Designing a minibinder for a Flavobacteriaceae sugar-binding protein

The target is a sugar-binding protein from Flavobacteriaceae, or possibly one domain of it. Its site combines a hydrophobic helical stretch with strands and loops carrying both nonpolar and polar side chains.

Target sequence: MKKIIFTLTFLLATIASFSQNLTQKYNSYLERTEFYDSSGKMVAYAKENTYLNRTEYYDSYGKLIKYETNNQYLNRTETYDSSGRQQGYEKNNSYLNQNETYNQSGQQQLTKKWNEYLKRYEVYDSFGKMRGYYTYNSYLKQWDYTSASY

Starting 72-residue minibinder: DDSENDTPEQKRRKAALTAQLGREARQVKSVDEFQAVVQRYQGKAQEIGMSSSEFFTAVVLAQLKYLGKQSQ

Predicted starting complex, target first:
Amino acid sequence: MKKIIFTLTFLLATIASFSQNLTQKYNSYLERTEFYDSSGKMVAYAKENTYLNRTEYYDSYGKLIKYETNNQYLNRTETYDSSGRQQGYEKNNSYLNQNETYNQSGQQQLTKKWNEYLKRYEVYDSFGKMRGYYTYNSYLKQWDYTSASY
Amino acid sequence: DDSENDTPEQKRRKAALTAQLGREARQVKSVDEFQAVVQRYQGKAQEIGMSSSEFFTAVVLAQLKYLGKQSQ
């Protein structure tokens, strides 16, 4: 569950912030997480590659666009472009109970926090402005991203 | 599917837009500025016939440029 939340925030925050509220559903038959736009068209999917120990993100045509690896020694999830160059990383801060997204220079860009009262995962930028939030629709079994107003 | 039937010129236009978006993404300094760039490019993508999936990919690639710009 935490691993899915990391992945959700990095990819969906980009998309939902800019043009679309995406939904995210797990496809157990194909063993992949699928991302859909508001019209119901799949725009990307993510698969676990257990041989290479990484999560791979593909566009709707099956082209690799990025991947993430879990670095247990540094306790962080590292993000790579399709050429294998590290672009950034995410860390779980168990003391503050939040996920933190960093650029490659180590500057915090996003903070993602679970709000137990509202039952949602909230995304903030480095200035503390809420960019949006994820809610789980248990009836449809999907995560929905809602972009915050201004 | 628009990309399946793209001419060489259409492919070149889409690649150029993707590259330009990525270059602008490397120049911005905040999430707000990045968002503004993406919003501006959404209209440009529609004008040249990029599908929502193609633009999504361009934005993800640009996000990687934004995050990685100081790693050179």
């Amino acid at each position: 569950m935490k691993k899915i939340i990391f992945t959700l925030t990095f990819l969906l925050a980009t998309i939902a912030s800019f043009s679309q509220n995406l939904t995210q559903k797990y496809n157990s038959y194909l063993e992949r997480t699928e991302f859909y736009d508001s019209s119901g068209k799949m725009v990307a999917y993510a698969k676990e590659n257990t041989y290479l120990n990484r999560t791979e993100y593909y566009d709707s045509y099956g082209k690799l666009i990025k991947y993430e690896t879990n670095n247990q020694y540094l306790n962080r999830t590292e993000t790579y472009d399709s050429s294998g160059r590290q672009q950034g990383y995410e860390k779980n801060n168990s003391y503050l109970n939040q996920n933190e997204t960093y650029n490659q220079s180590g500057q915090q860009q996003l903070t993602k926090k679970w709000n137990e009262y509202l039952k949602r995962y909230e995304v903030y930028d480095s200035f503390g402005k809420m960019r949006g939030y994820y809610t789980y629709n248990s009836y449809l079994k999907q995560w929905d991203y809602t972009s915050a107003s201004y | 599917d628009d990309s399946e039937n793209d001419t060489p010129e259409q492919k070149r236009r889409k690649a150029a837009l993707t590259a330009q978006l990525g270059r602008e993404a490397r120049q911005v300094k905040s999430v707000d500025e990045f968002q503004a760039v993406v919003q501006r490019y959404q209209g440009k993508a529609q004008e040249i016939g990029m599908s929502s999936s193609e633009f999504f990919t361009a934005v993800v690639l640009a996000q990687l440029k934004y995050l990685g710009k100081q790693s050179q």

Every structure and every effect on binding here is a computational judgment, with nothing measured. The binder initially engages through its second and third helices and terminal loops. Each design mutates the baseline, the best binder so far, and residues belong to the binder unless marked as the target's.

For Asp1→Glu + Glu54→Lys + Phe56→Arg, the predicted binding outlook is strongly negative. Phe56 rests against target Leu11, Leu22, Val43 and Ala44, whereas Asp1 and Glu54 only graze target Tyr61. The mutant has no reliable docking arrangement, plausibly because arginine brings a charge into a hydrophobic patch.

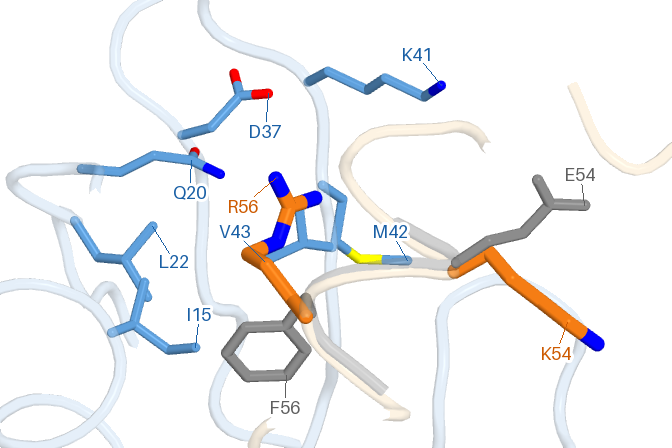
Phe56→Arg and Glu54→Lys overlaid on the baseline pose, with old side chains gray, new ones orange, and target residues including Leu22 and Val43 blue. Throughout, dashed lines are the polar contacts of just the one model drawn; a bond that most other predictions lack is treated as absent in the text.

Introducing Phe56→Leu + Lys65→Leu is predicted to lower binding sharply. Lys65 only brushes target Gln87, so suspicion falls on position 56, although the mutant cannot be placed with confidence. Leucine is hydrophobic too, but may not fill the space a flat ring occupies.

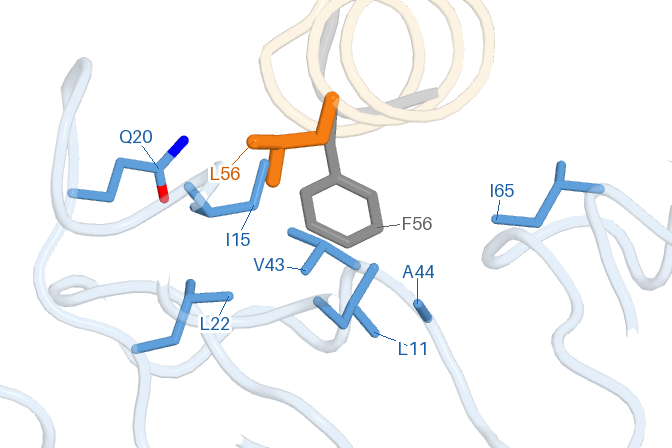
Phe56→Leu overlaid on the baseline pose, near target Leu11, Leu22 and Val43.

Put simply, Gln35→Arg + Phe56→Leu is expected to make this binder stick far less tightly. No dependable complex emerges. Besides removing the ring again, the design turns a hydrogen-bond partner of target Arg131 into a positive residue that could repel it.

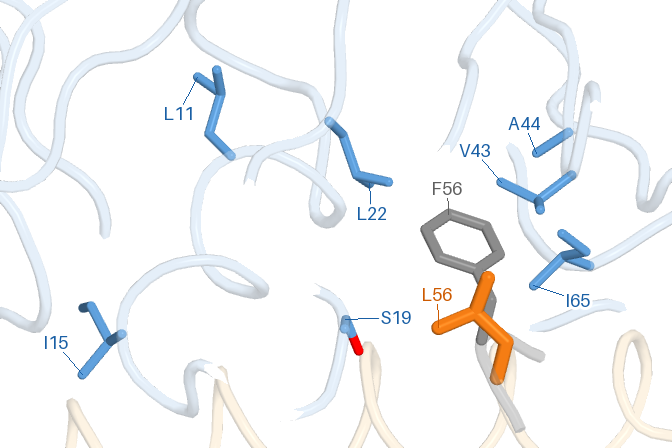
Phe56→Leu beside target Leu22, Val43 and Ala44.

The computed outlook for Ser3→Trp + Phe56→Tyr is much weaker binding. Ser3 loses the hydroxyl that hydrogen-bonds to target Tyr61, while position 56 gains one among nonpolar neighbors. Burying an unpaired hydroxyl is costly, but the mutant's placement is too uncertain to confirm that explanation.

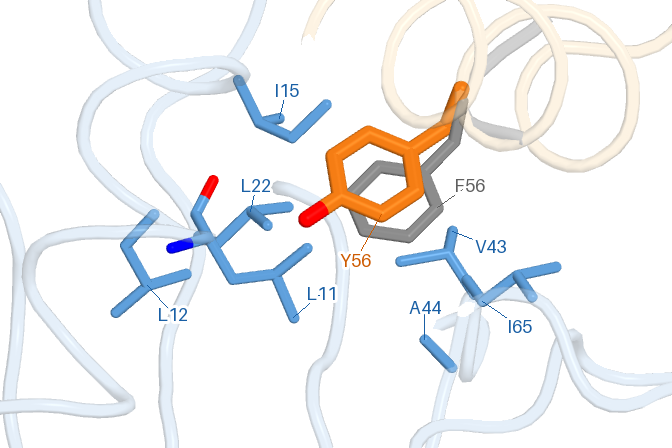
Phe56→Tyr overlaid on the baseline pose, near target Leu11, Leu22 and Val43.

Introducing Phe56→Arg + Val59→Ala + Ser71→Ala greatly lowers predicted binding. In the baseline, Val59 has no consistent target partner and Ser71 lies against target Gln104. The mutant finds no convincing fit, and arginine in the hydrophobic patch is again the likeliest cause.

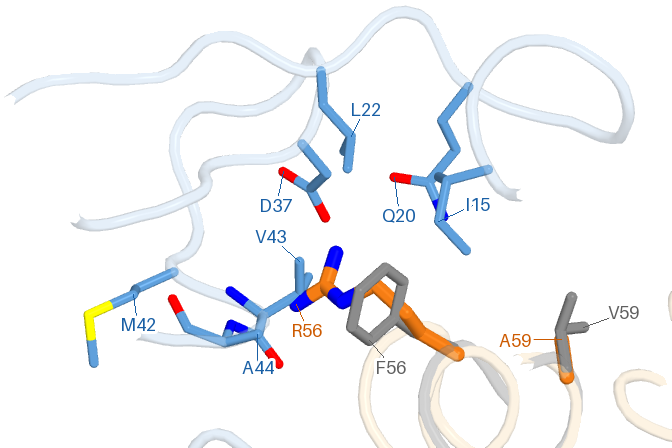
Phe56→Arg and Val59→Ala overlaid on the baseline pose, near target Ile15, Leu22 and Val43.

In short, Ser53→Ala + Lys69→Gln is predicted to make the binder stick more tightly. Position 53 trades a hydrogen bond with target Ser60 for packing against target Lys41 and Val43, suggesting that a small nonpolar group suits this spot. Gln69 lightly touches target Ser105, where Lys69 had no regular partner, and Val31 gains contact with target Asp125. Neither mutation is tested alone, and both enter the baseline.

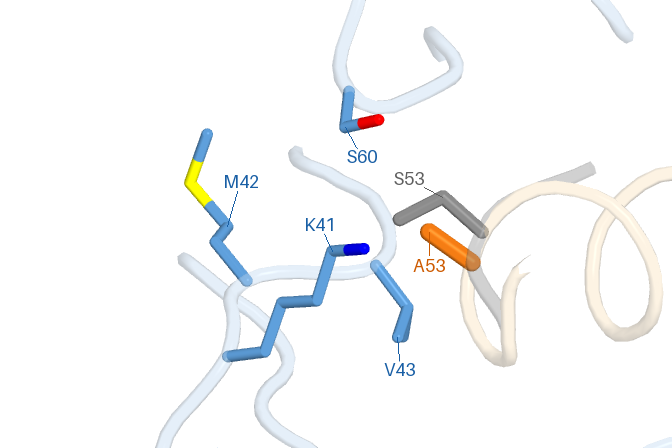
Ser53→Ala beside target Lys41, Val43 and Ser60.

For Phe34→Tyr + Phe56→Tyr, the modelled binding outlook is very poor. In the new baseline, Phe34 sits against target Leu12 and Ala16, and Phe56 against target Ala13, Leu22 and Val43. Both added hydroxyls would meet nonpolar surroundings, which may explain why no trustworthy complex appears.

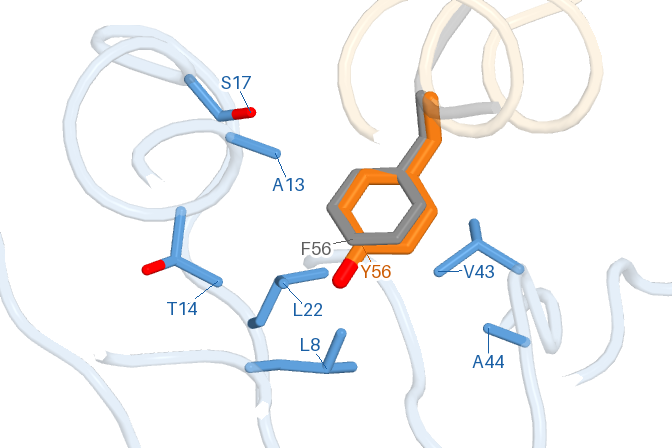
Phe56→Tyr overlaid on the baseline pose, near target Ala13, Leu22 and Val43.

Introducing Ala53→Asp + Leu64→Glu + Gly68→Ala is expected to weaken binding severely. The docking becomes uncertain, and each mutation could contribute. Aspartate adds charge beside target Val43, glutamate replaces a leucine lying against target Lys66, Gln87 and the negative Asp81, and alanine may crowd the backbone hydrogen bond between Gly68 and target Gln87.

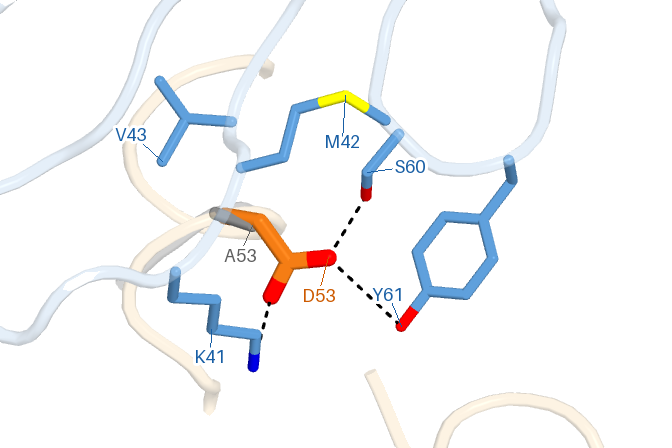
Ala53→Asp beside target Lys41, Val43 and Ser60.

Put simply, Ser52→Ile + Phe56→Tyr + Leu67→Ala gives a far looser predicted grip. Isoleucine cannot reproduce the Ser52 hydrogen bond to target Asp37, and alanine lacks most of the bulk that Leu67 sets against target Asn103 and Gln109. With Phe56 also changed and no reliable structure, the blame cannot be divided.

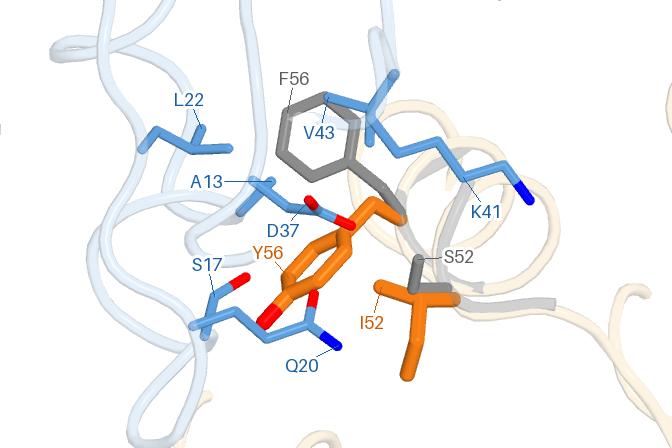
Phe56→Tyr and Ser52→Ile overlaid on the baseline pose, near target Leu22, Asp37 and Val43.

The predicted binding outlook for Ala53→Asp + Glu54→Ile is strongly unfavorable. Ala53 nestles against target Lys41 and Val43, and Glu54 against target Tyr61. Aspartate might seem a natural partner for that lysine, yet no credible fit results. Stripping water from its charge may cost more than the pairing returns.

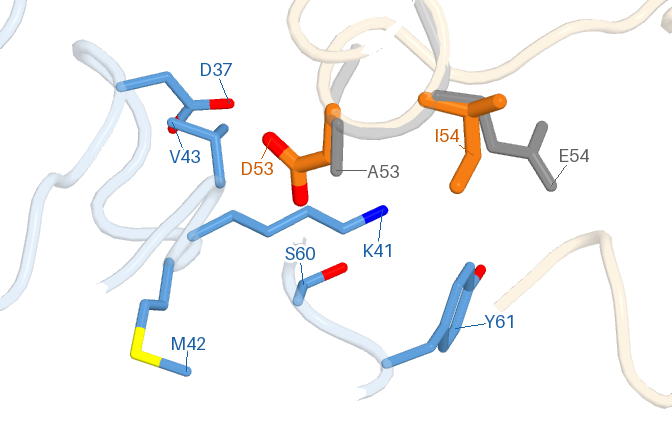
Ala53→Asp and Glu54→Ile overlaid on the baseline pose, near target Lys41, Val43 and Tyr61.

Introducing Asp1→Arg + Ala53→Asp lowers computed binding steeply. Asp1 only skims target Tyr61, yet the mutant again has no well-defined placement. Aspartate at 53 has now fared badly with different companions, which implicates it without isolating it.

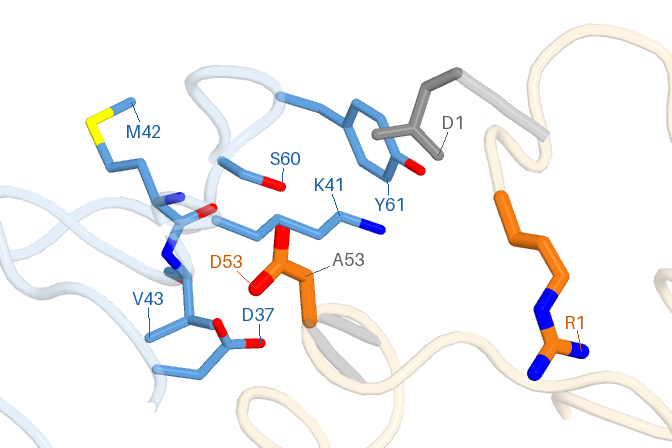
Ala53→Asp and Asp1→Arg overlaid on the baseline pose, near target Lys41, Val43 and Tyr61.

In plain terms, Gln42→Phe + Leu67→Val is expected to make the binder hold much less tightly. Gln42 hardly reaches target Ser19, while Leu67 contacts target Asn103 and Gln109 and pairs its backbone with that of target Gln104. Valine, shorter and less comfortable in a helix, may disturb this arrangement, though there is no dependable complex to inspect.

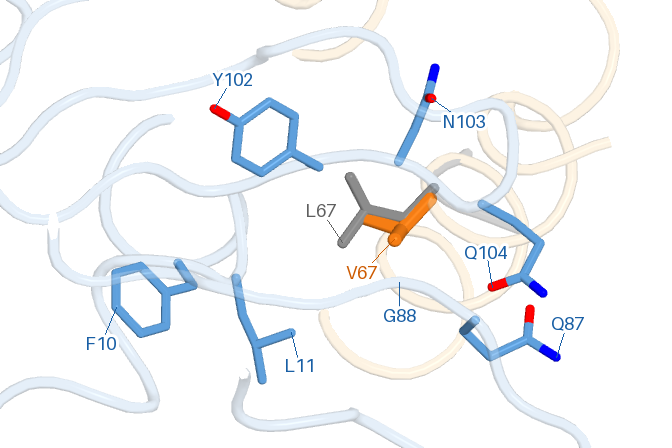
Leu67→Val overlaid on the baseline pose, near target Gln87, Asn103 and Gln104.

For Gln35→Glu + Gln39→Lys + Gln63→Glu, the predicted binding outlook is positive. Glu35 turns a hydrogen bond with target Arg131 into a salt bridge and adds contact with target Ala16. Lys39 still lies against target Phe18. Glu63 likewise keeps the packing against target Phe10 and Leu12 and the hydrogen bonds to the target backbone at Leu12 and Ala13. Asp32 loses its salt bridge to target Lys129. The new charge pair is a plausible source of the gain, but the three mutations are tested together, and all join the baseline.

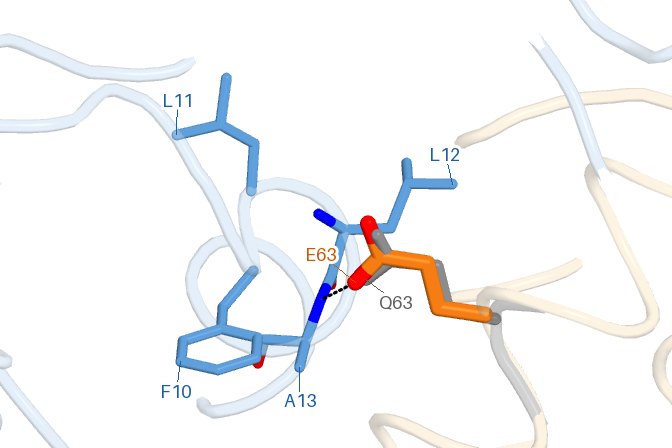
Gln63→Glu beside target Phe10, Leu11, Leu12 and Ala13.

Introducing Ser51→Met + Phe56→Asp + Tyr66→Glu is predicted to cut binding drastically. Ser51 only grazes target Lys41, but Phe56 now contacts target Phe10, Ala13, Leu22 and Val43, and Tyr66 leans on target Leu12 and hydrogen-bonds to target Gln109. Replacing both rings with acids probably removes essential packing, and no convincing fit remains.

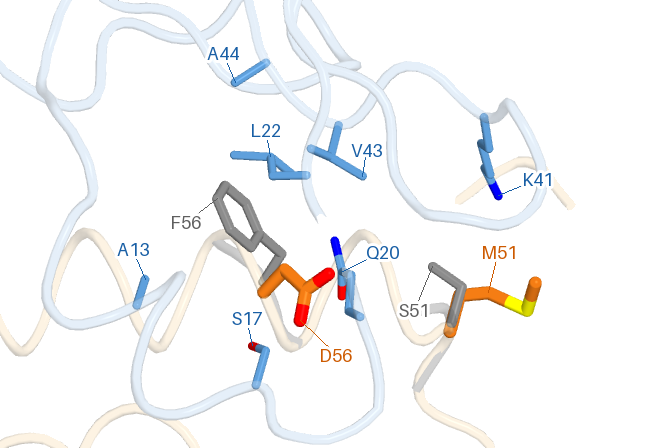
Phe56→Asp and Ser51→Met overlaid on the baseline pose, near target Leu22, Lys41 and Val43.

Put simply, Gln42→His + Leu64→Phe + Leu67→Phe makes the modelled binder stick far less tightly. His42 settles against target Phe18, Phe64 keeps leucine's partners, and Phe67 reaches target Phe10, Thr101 and Tyr102 but loses the backbone bond to target Gln104. The binder shifts, separating Val31 and Phe34 from target Leu12. The larger rings may gain local contact at the expense of the overall fit.

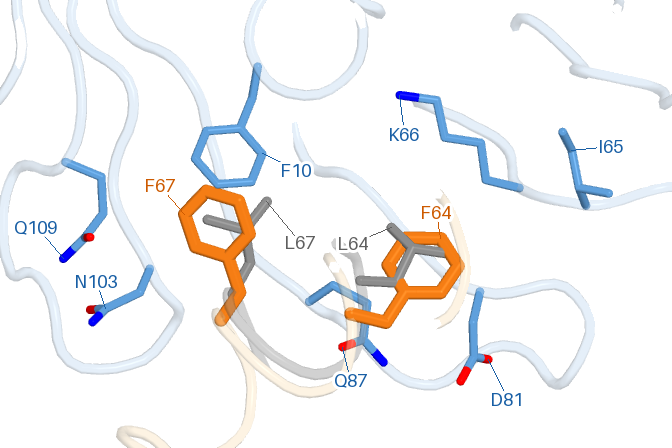
Leu67→Phe and Leu64→Phe beside target Phe10, Lys66, Asp81 and Asn103.

The computed binding outlook for Glu35→His + Lys39→Arg is negative. His35 hydrogen-bonds to target Thr14 and Arg131, but the salt bridge is gone, and Arg39 only brushes target Phe18. Val31 also loses contact with target Leu12 and Asp125. This supports a role for the charge pair, although either mutation could be responsible.

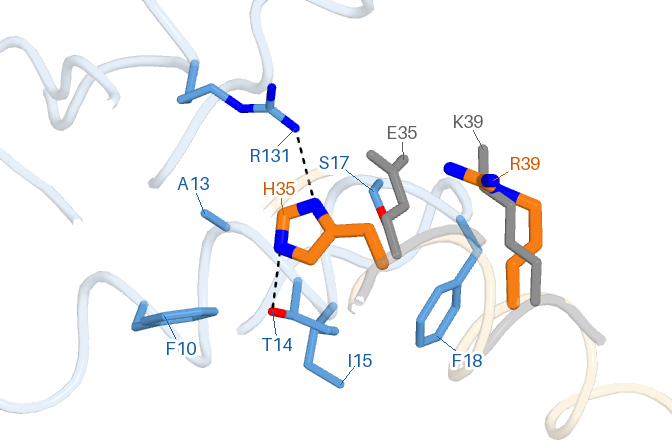
Glu35→His and Lys39→Arg beside target Thr14, Phe18 and Arg131.

Introducing Gln42→Met + Leu67→Thr + Ser71→Thr is expected to lower binding. Met42 remains peripheral, and Thr71 loses the backbone hydrogen bond to target Ser105. Thr67 gains a hydrogen bond to the backbone of target Gln87 but gives up packing against target Leu12 and Gln109, and the binder shifts. The new polar contact apparently does not repay the losses.

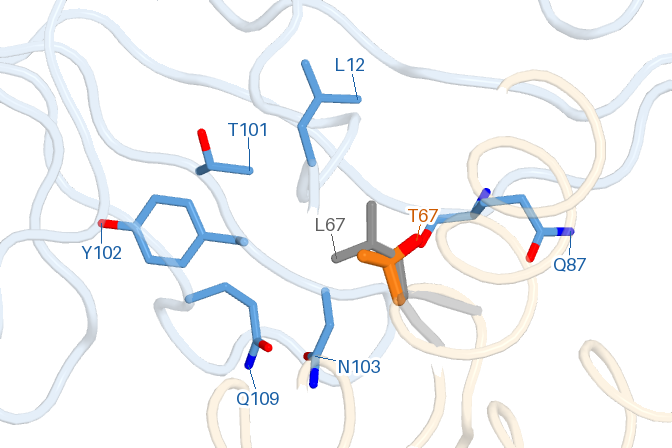
Leu67→Thr beside target Leu12, Gln87, Asn103 and Gln109.

In short, Asp1→Val + Ser3→Glu + Leu67→Val is predicted to loosen the binder's hold greatly. Val1 and Glu3 both touch target Tyr61, but the baseline salt bridge from Asp1 to target Lys41 disappears. Val67 keeps the backbone bond to target Gln104 while exchanging target Leu12 and Gln109 for target Leu8 and Gln87. Changes at either end of the chain could explain the drop.

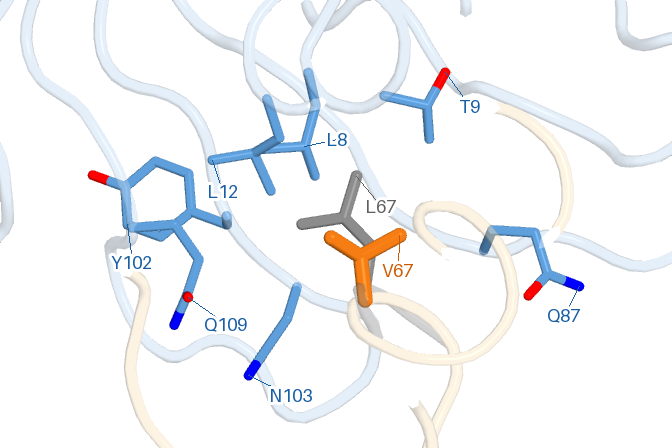
Leu67→Val beside target Leu8, Leu12, Gln87 and Asn103.

The best design overall carries Gln35→Glu + Gln39→Lys + Ser53→Ala + Gln63→Glu + Lys69→Gln. It is predicted to bind far better than the starting binder, with a confidently modelled interface.

Final sequence: DDSENDTPEQKRRKAALTAQLGREARQVKSVDEFEAVVKRYQGKAQEIGMSSAEFFTAVVLAELKYLGQQSQ

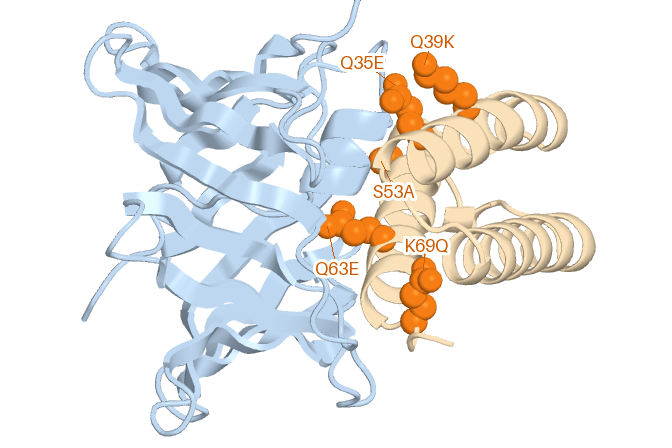
The final complex, with the target pale blue, the binder pale orange, and side chains that differ from the start as orange spheres.

The predictions favor a third helix with closely fitted nonpolar side chains: phenylalanine at 56 against target Leu22 and Val43, alanine at 53 beside target Lys41 and Val43, and leucine at 67 against target Leu12, Asn103 and Gln109. Val60, Leu64 and Tyr66 extend this face. Glu63 hydrogen-bonds to the target backbone, as do the backbones of Leu67 and Gly68.

On the second helix, the favored design has acids at 32 and 35 facing target Arg131, nonpolar Val31, Phe34 and Val38 along the target's helical stretch, and Lys39 against target Phe18. At the edges, Asp1 pairs with target Lys41, and Ser3 and Ser52 hydrogen-bond to target Tyr61 and Asp37, respectively.

The predictions argue against charge, leucine or tyrosine at 56, aspartate at 53, and smaller or aromatic residues at 67. Every mutation is tested alongside others, so these preferences are inferences, firmest where the same pattern recurs across designs.